Engineer: Which surface does this binder cover? The target is an excisionase-family DNA-binding domain protein from Sporomusaceae, and the design is a helical minibinder.

Target sequence: MTCKCGIDLTPKAKFCPECGTPAPKPEPLKESKIEEILTTYEAAEFLKISRWKIYDLIRKKQIPFKEVGTQKRFVKARLIEWMQV

Starting binder: SYKMIAESVYREVKNNNLSEYTLAYYLEIIILIYLDVFNNPEIEADREFLIILADAAELTAYKFALKIDDEQEKTDALRIARRIVEDVIQRLN

The two are predicted to dock like this:
Amino acid sequence: MTCKCGIDLTPKAKFCPECGTPAPKPEPLKESKIEEILTTYEAAEFLKISRWKIYDLIRKKQIPFKEVGTQKRFVKARLIEWMQV
Amino acid sequence: SYKMIAESVYREVKNNNLSEYTLAYYLEIIILIYLDVFNNPEIEADREFLIILADAAELTAYKFALKIDDEQEKTDALRIARRIVEDVIQRLN
Repeated sequence: MTCKCGIDLTPKAKFCPECGTPAPKPEPLKESKIEEILTTYEAAEFLKISRWKIYDLIRKKQIPFKEVGTQKRFVKARLIEWMQV
Repeated sequence: SYKMIAESVYREVKNNNLSEYTLAYYLEIIILIYLDVFNNPEIEADREFLIILADAAELTAYKFALKIDDEQEKTDALRIARRIVEDVIQRLN
């Protein structure tokens, strides 16, 4: 962290020792781009629908998913976007 | 093979009083076989296999629905099973 006066501050500093201004709030870390990945069971729980309804949506090609081998996987952020249509 | 698995599921479901958990597990297996076969035309599926797949789906979903009280889950299970039967009939025509 760097104060407006140009000195480096420790991450825990509450005030600059040189000019007395409150330490700048650390820039929030961007949220990780690693997205949570769900199984069919977890996706059904997250969406609050039955797993049978999930399978029906897969059949109709109306829900975003990926196949990993024989398994179905759902990216939670994509499901959130999909629900906002 | 998918045919052998579907035959085993049908036989087990027909001949035994299975728990809700086991019926759900078998229904999922049948649904996953259906999805793979109907989305991948390179997978060979003869008439006998398709008939047993439909029979297994219908019987398993029916017995599962008898074991549960959640009306929405019951409806959803019966609906997907009916779609499997309808798609098999269409493919055999």

Analyst: Mainly one target helix, where aromatic Trp52 and Tyr55 sit among the basic Arg51, Lys53 and Arg59. Binder helices 2 and 4 supply most contacts, and helix 3 adds Phe64. Every structure and binding outcome here is a prediction, with no measured affinity behind it.

Engineer: Does changing binder Leu27 to Ile and Phe64 to Ala weaken or strengthen the grip?

Analyst: It is predicted to weaken it greatly. Both original side chains lie against target Trp52, and the variant has no reliable placement. Alanine removes a ring and isoleucine branches closer to the backbone, so either could spoil that fit.

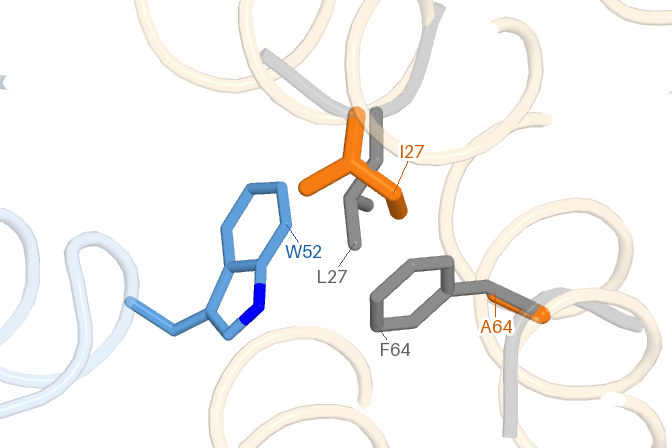
Leu27 to Ile and Phe64 to Ala near target Trp52, overlaid on the earlier pose, with old side chains gray, new ones orange and target residues blue. In every panel, a dashed line is a polar contact in that particular model; the discussion ignores those that don't recur across predictions.

Engineer: Should I worry about Ala24 to Trp with Asp76 to Tyr?

Analyst: Yes, predicted binding is far worse, and the docking becomes uncertain. Binder Ala24 and Asp76 both touch target Trp52, and Asp76 hydrogen-bonds to target Ser50. Large rings may not fit there.

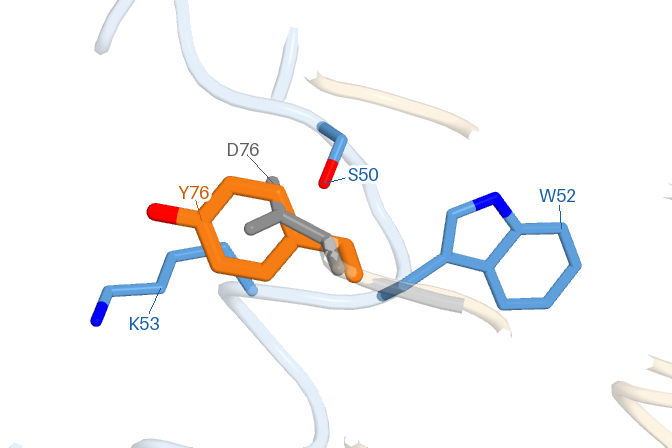
Asp76 to Tyr overlaid on the earlier pose, with target Ser50, Trp52 and Lys53.

Engineer: Does Glu28 to Phe with Asp76 to Leu do anything to binding?

Analyst: Yes, it weakens it severely in the prediction, leaving no dependable pose. Binder Glu28 forms a salt bridge with target Arg51 and a hydrogen bond with target Tyr55. Neither hydrophobic replacement can supply the polar bonds of the acid it displaces.

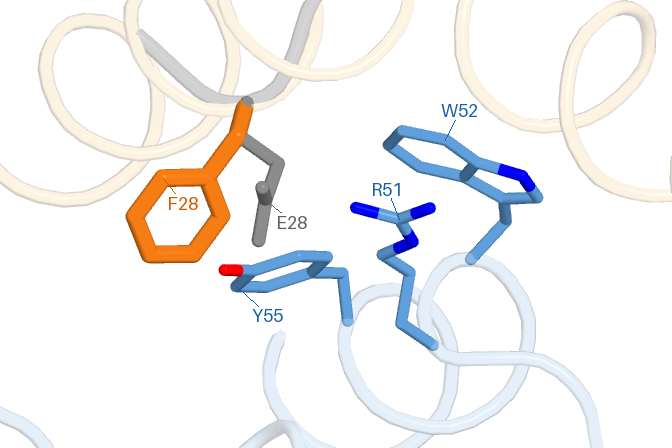
Glu28 to Phe overlaid on the earlier pose, with target Arg51, Trp52 and Tyr55.

Engineer: After Val9 to Ala and Arg83 to Gly, does it bind more or less avidly?

Analyst: More avidly, by prediction, so this becomes the incumbent, the best design so far. Binder Arg83 sits against target Arg59, positive beside positive. Glycine hardly reaches it, and binder Asp87 gains a salt bridge to that arginine. Relieved repulsion is a plausible cause, though Val9 to Ala, in helix 1 without steady target contact, may contribute.

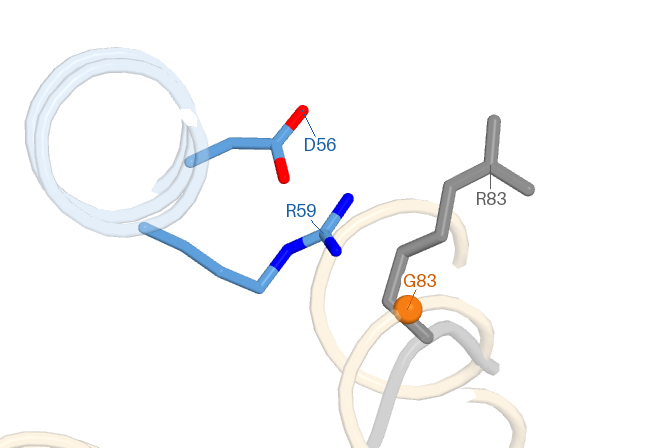
Arg83 to Gly, with target Asp56 and Arg59.

Engineer: Do Glu28 to Val and Ile80 to Ser loosen or tighten the incumbent's hold?

Analyst: They loosen the modelled hold drastically, and no convincing complex emerges. Valine cannot make Glu28's polar bonds, while serine offers little of the bulk that Ile80, in helix 4, rests on target Tyr55 and Asp56.

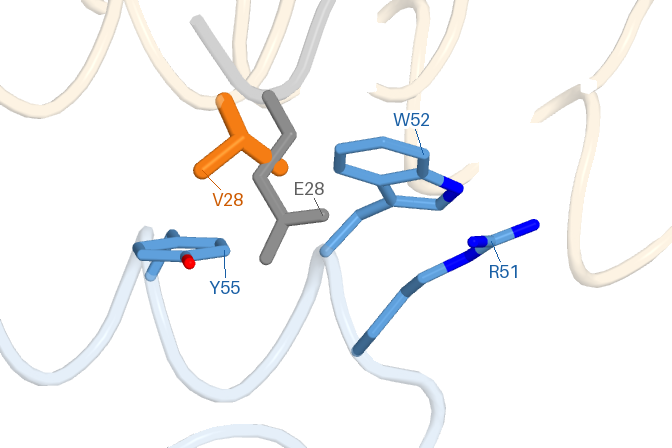
Glu28 to Val, with target Arg51, Trp52 and Tyr55.

Engineer: Could Glu28 to Gln with Asn39 to Trp wreck binding?

Analyst: Yes, it is expected to suffer badly. Glutamine still touches target Tyr55 but loses both the hydrogen bond and the salt bridge, suggesting that shape alone is insufficient. Binder Trp39 also trades a hydrogen bond to target Lys61 for packing against that lysine and target Phe65.

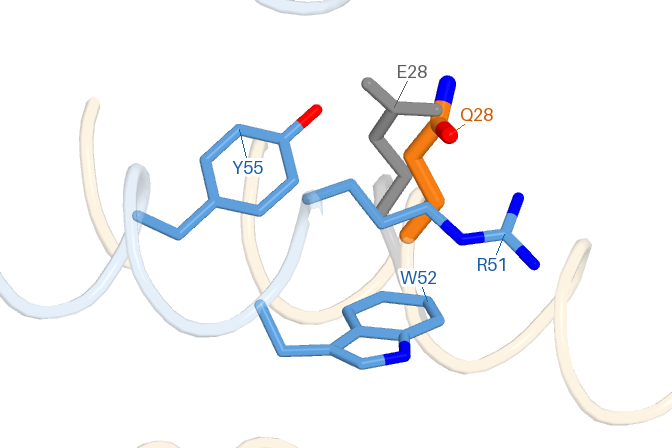
Glu28 to Gln, with target Arg51, Trp52 and Tyr55.

Engineer: Does Leu27 to Lys with Ala77 to Tyr have any effect?

Analyst: Yes, a large predicted loss, with no trustworthy pose. Both positions face target Trp52. Lysine brings positive charge toward an already basic helix, and tyrosine may overfill alanine's space.

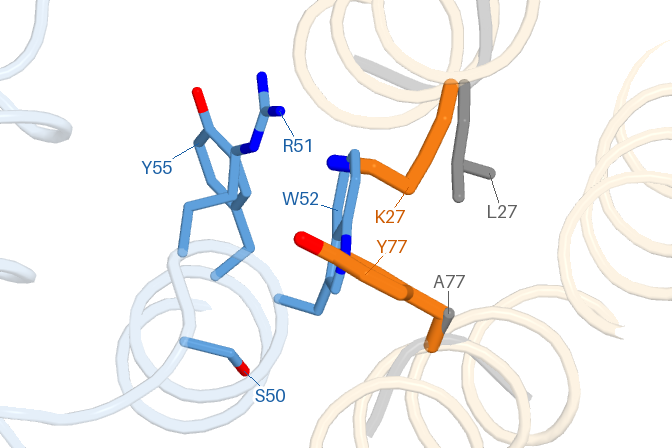
Leu27 to Lys and Ala77 to Tyr overlaid on the earlier pose, with target Ser50, Arg51, Trp52 and Tyr55.

Engineer: Is binding more or less avid after Leu32 to Trp and Arg79 to Tyr?

Analyst: Less avid, the prediction says. Binder Leu32 rests on target Tyr55, whereas tryptophan only grazes target Thr70. Tyr79 removes a like charge near target Lys53 and contacts target Asp56, and binder Glu73 gains a salt bridge to target Arg51, yet these apparent gains fall short.

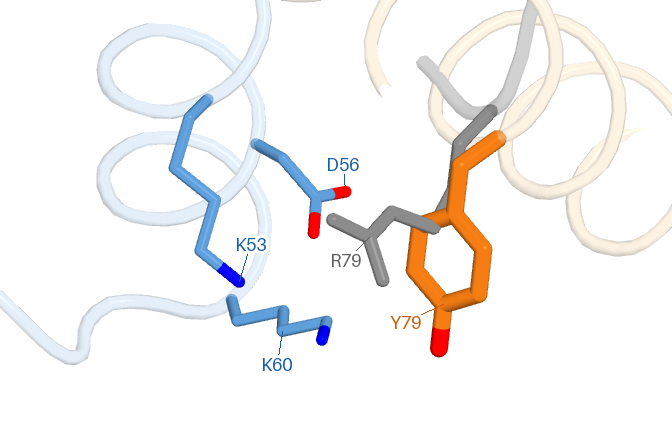
Arg79 to Tyr, with target Lys53, Asp56 and Lys60.

Engineer: Which way do Leu27 to Ser and Arg79 to Asp move the grip?

Analyst: Neither way; the computed grip is essentially unchanged, and the incumbent stays. Serine still touches target Trp52. Aspartate removes the like charge near target Lys53 but finds no lasting partner. Both replacements may be harmless, or their effects may cancel.

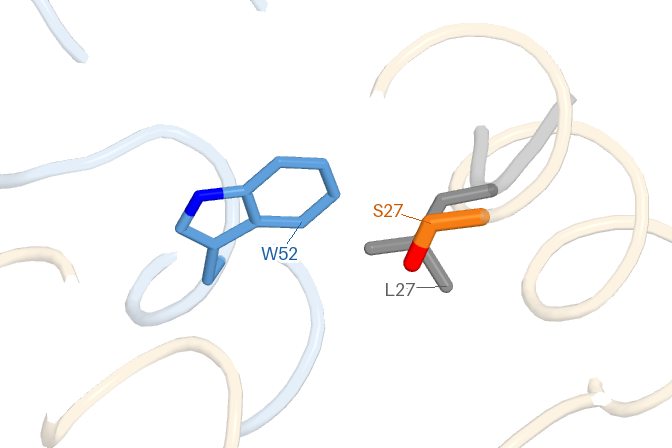
Leu27 to Ser, with target Trp52.

Engineer: Is Leu35 to Phe with Ala77 to Tyr cause for concern?

Analyst: Yes, predicted binding falls steeply. Binder Phe35 keeps leucine's contacts with target Ile58 and Arg59 and adds Tyr55 and Lys72, while Tyr77 still meets target Trp52. However, binder Asn39 switches its hydrogen bond from target Lys61 to Glu67. The larger rings may shift the fit; added contact need not mean improvement.

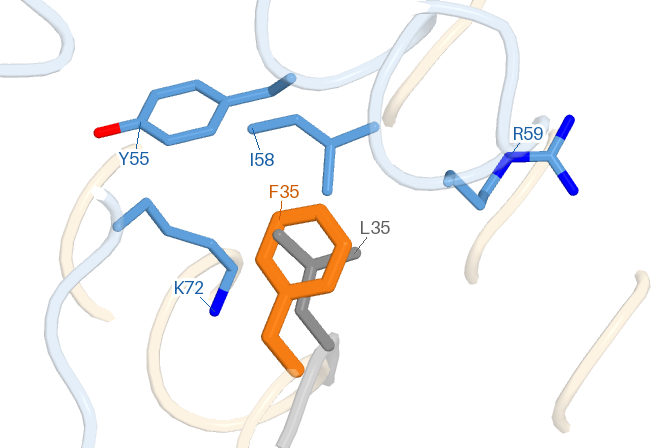
Leu35 to Phe, with target Tyr55, Ile58, Arg59 and Lys72.

Engineer: Do Ile31 to Phe and Asp87 to Ser matter at all?

Analyst: Yes, modelled binding is much weaker, and the binder's position is unresolved. Binder Ile31 touches both target Trp52 and Tyr55, where a rigid ring may be awkward. Serine also gives up the charge that pairs with target Arg59.

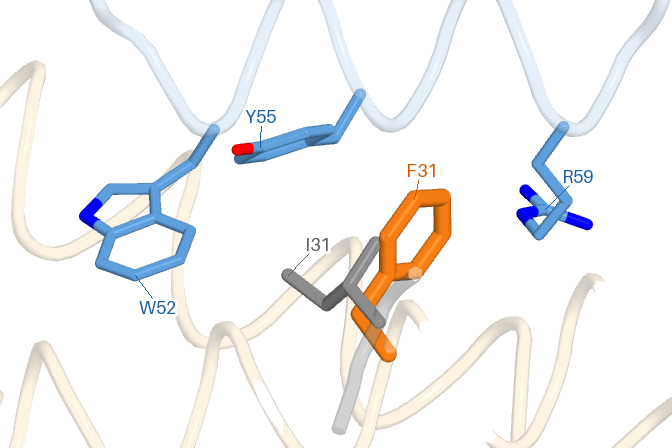
Ile31 to Phe, with target Trp52, Tyr55 and Arg59.

Engineer: With Leu27 to Phe and Phe64 to Tyr, is binding more or less avid?

Analyst: More avid in the prediction, and both replacements enter the incumbent. Both positions contact target Trp52 before and after. Aromatic rings may fit around its indole more snugly, but the contacts do not single out either replacement.

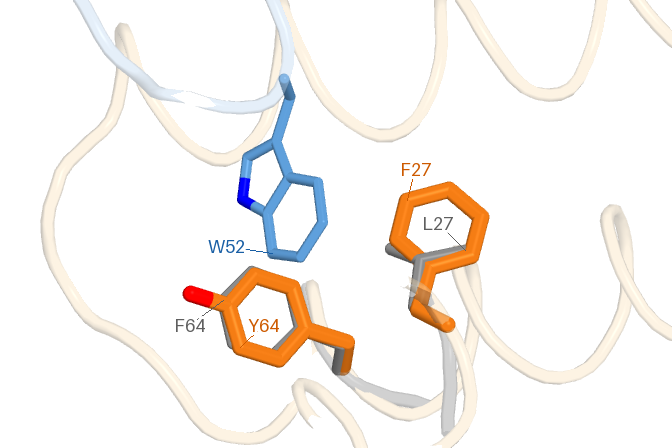
Leu27 to Phe and Phe64 to Tyr, with target Trp52.

Engineer: Does Asn40 to Asp with Ile80 to Leu strengthen or weaken the hold?

Analyst: Neither, the predicted hold is about the same, so they are not kept. Binder position 40 lies in a loop, with no steady target contact either way. Leucine preserves the packing on target Tyr55 and Asp56 and adds Trp52, consistent with a similar hydrophobic side chain serving equally well.

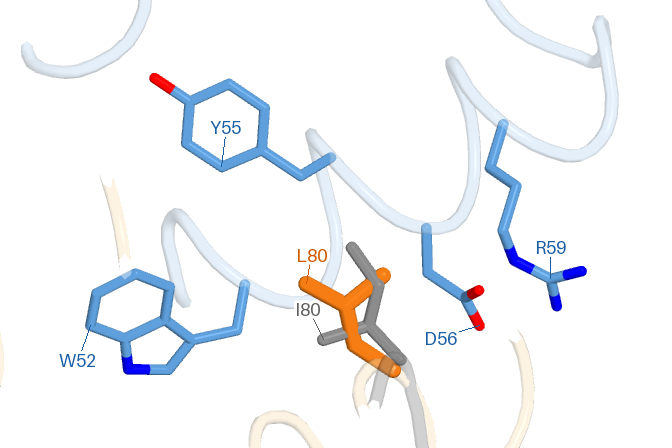
Ile80 to Leu, with target Trp52, Tyr55, Asp56 and Arg59.

Engineer: Should Arg79 to Lys with Ile80 to Arg worry me?

Analyst: Yes, computed binding deteriorates sharply, with no credible docking. Lysine retains the positive charge near target Lys53, and arginine puts another where isoleucine packs on target Tyr55. The second looks more disruptive, though that is an inference.

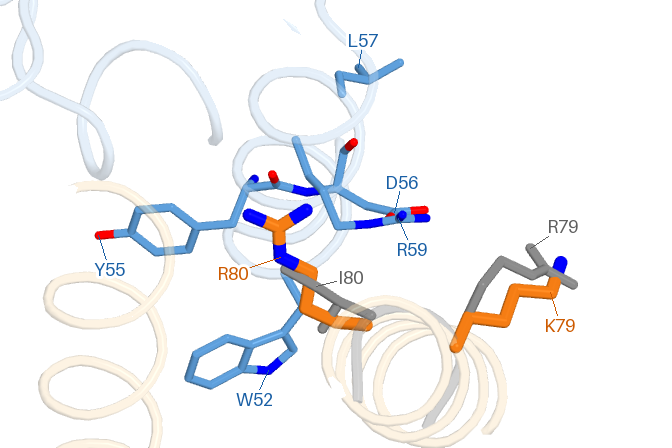
Arg79 to Lys and Ile80 to Arg overlaid on the earlier pose, with target Trp52, Tyr55, Asp56, Leu57 and Arg59.

Engineer: Does Phe27 to Leu with Ile84 to Tyr change anything?

Analyst: Yes, it greatly weakens predicted binding. Leucine still meets target Trp52, and tyrosine lies against target Arg59, which isoleucine only brushes. These contacts do not explain the drop. Leu27 works in earlier incumbents, so reverting it may not be the whole cause.

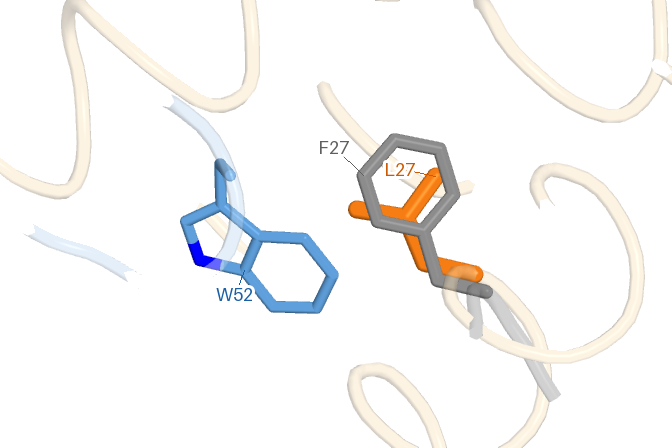
Phe27 to Leu, with target Trp52.

Engineer: More or less avid after Tyr34 to Trp and Asp76 to Glu?

Analyst: Less avid, as modelled. Tryptophan keeps tyrosine's packing on target Arg59, but the longer Glu76 loses the hydrogen bond to target Ser50 and contact with Lys53. Binder Leu32 also leaves target Tyr55, and binder Asn39 changes partners, suggesting a subtly altered fit.

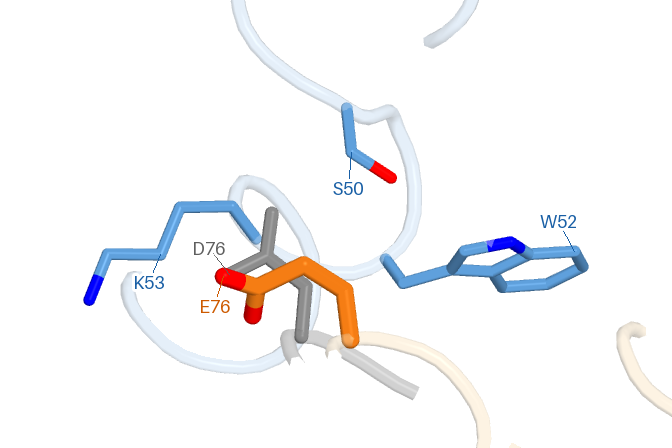
Asp76 to Glu, with target Ser50, Trp52 and Lys53.

Engineer: Do Asn39 to Glu and Ala77 to Gly help or hurt the grip?

Analyst: They are predicted to hurt it considerably. Glutamate exchanges the hydrogen bond to target Lys61 for a salt bridge with Lys72, but approaches the target's negative Glu67. Glycine nearly loses contact with target Trp52 and may destabilize binder helix 4.

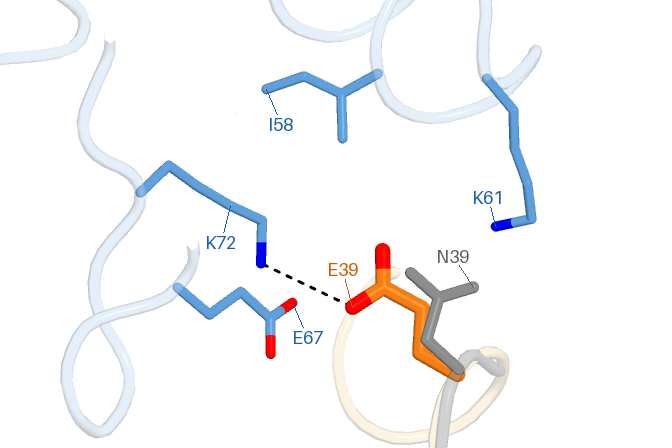
Asn39 to Glu, with target Ile58, Lys61, Glu67 and Lys72.

Engineer: Is there a risk in Asp76 to Ser with Ala77 to Ile?

Analyst: Yes, binding is predicted to worsen. Both still touch target Trp52, but serine loses target Ser50 and Lys53, and binder Ala24 loses Trp52. New hydrogen bonds, from binder Glu73 to target Ser50 and binder Tyr64 to target Trp52, apparently do not compensate.

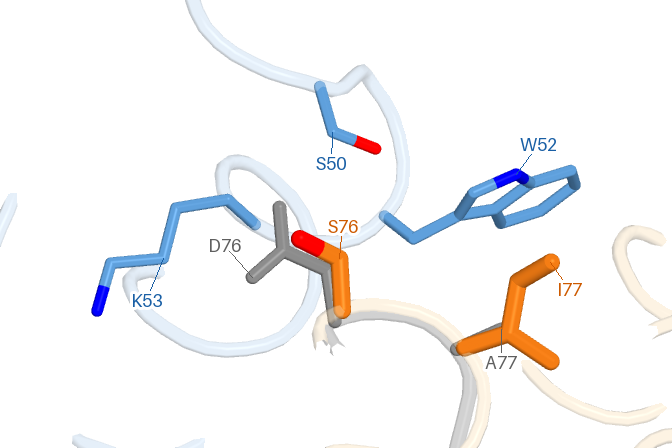
Asp76 to Ser and Ala77 to Ile, with target Ser50, Trp52 and Lys53.

Engineer: Does Tyr34 to Glu with Asp76 to Glu affect binding?

Analyst: Yes, the predicted loss is large. Binder Glu34 forms a salt bridge with target Arg59, and Glu76 keeps the bond to target Ser50 but leaves Trp52. The milder loss with Trp34 and the same Glu76 suggests that, in this background, a ring against the arginine serves better than an opposite charge.

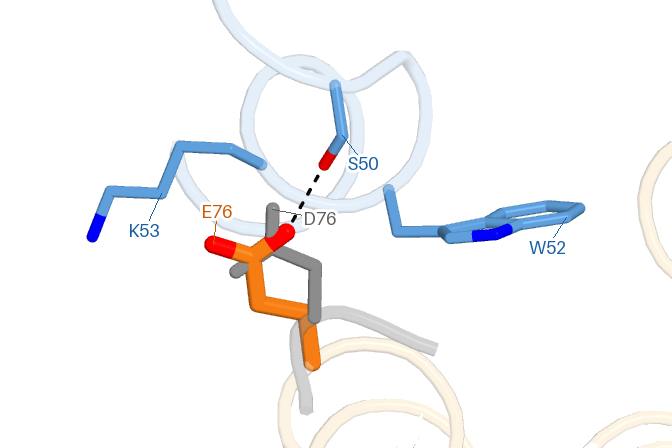
Asp76 to Glu, with target Ser50, Trp52 and Lys53.

Engineer: Which design comes out best overall?

Analyst: The one carrying Val9 to Ala, Leu27 to Phe, Phe64 to Tyr and Arg83 to Gly. It is predicted to bind better than the start, with a confidently modelled interface.

Final binder: SYKMIAESAYREVKNNNLSEYTLAYYFEIIILIYLDVFNNPEIEADREFLIILADAAELTAYKYALKIDDEQEKTDALRIARGIVEDVIQRLN

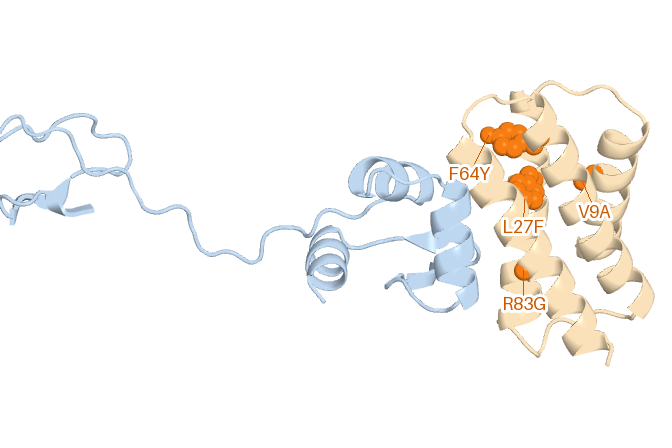
The final complex, target pale blue and binder pale orange, with side chains that differ from the start as orange spheres.

Engineer: What does this target want from a binder?

Analyst: Since the replacements come in pairs, individual preferences are inferred. The predictions favor surrounding target Trp52 with binder Phe27 and Tyr64, while keeping small alanines at 24 and 77. Against target Tyr55 and its neighbors, they favor aliphatic side chains at binder positions 31, 32, 35 and 80, where isoleucine and leucine both serve at 80.

For polar contacts, they favor binder Glu28 for target Arg51 and Tyr55, Asp76 for target Ser50, and Asn39 for target Lys61. Target Arg59 appears best met by binder Tyr34 and Asp87, without an arginine at 83. They disfavor adding positive charge near this basic helix, crowding the alanine and aliphatic sites with rings, and trading established packing for a new salt bridge.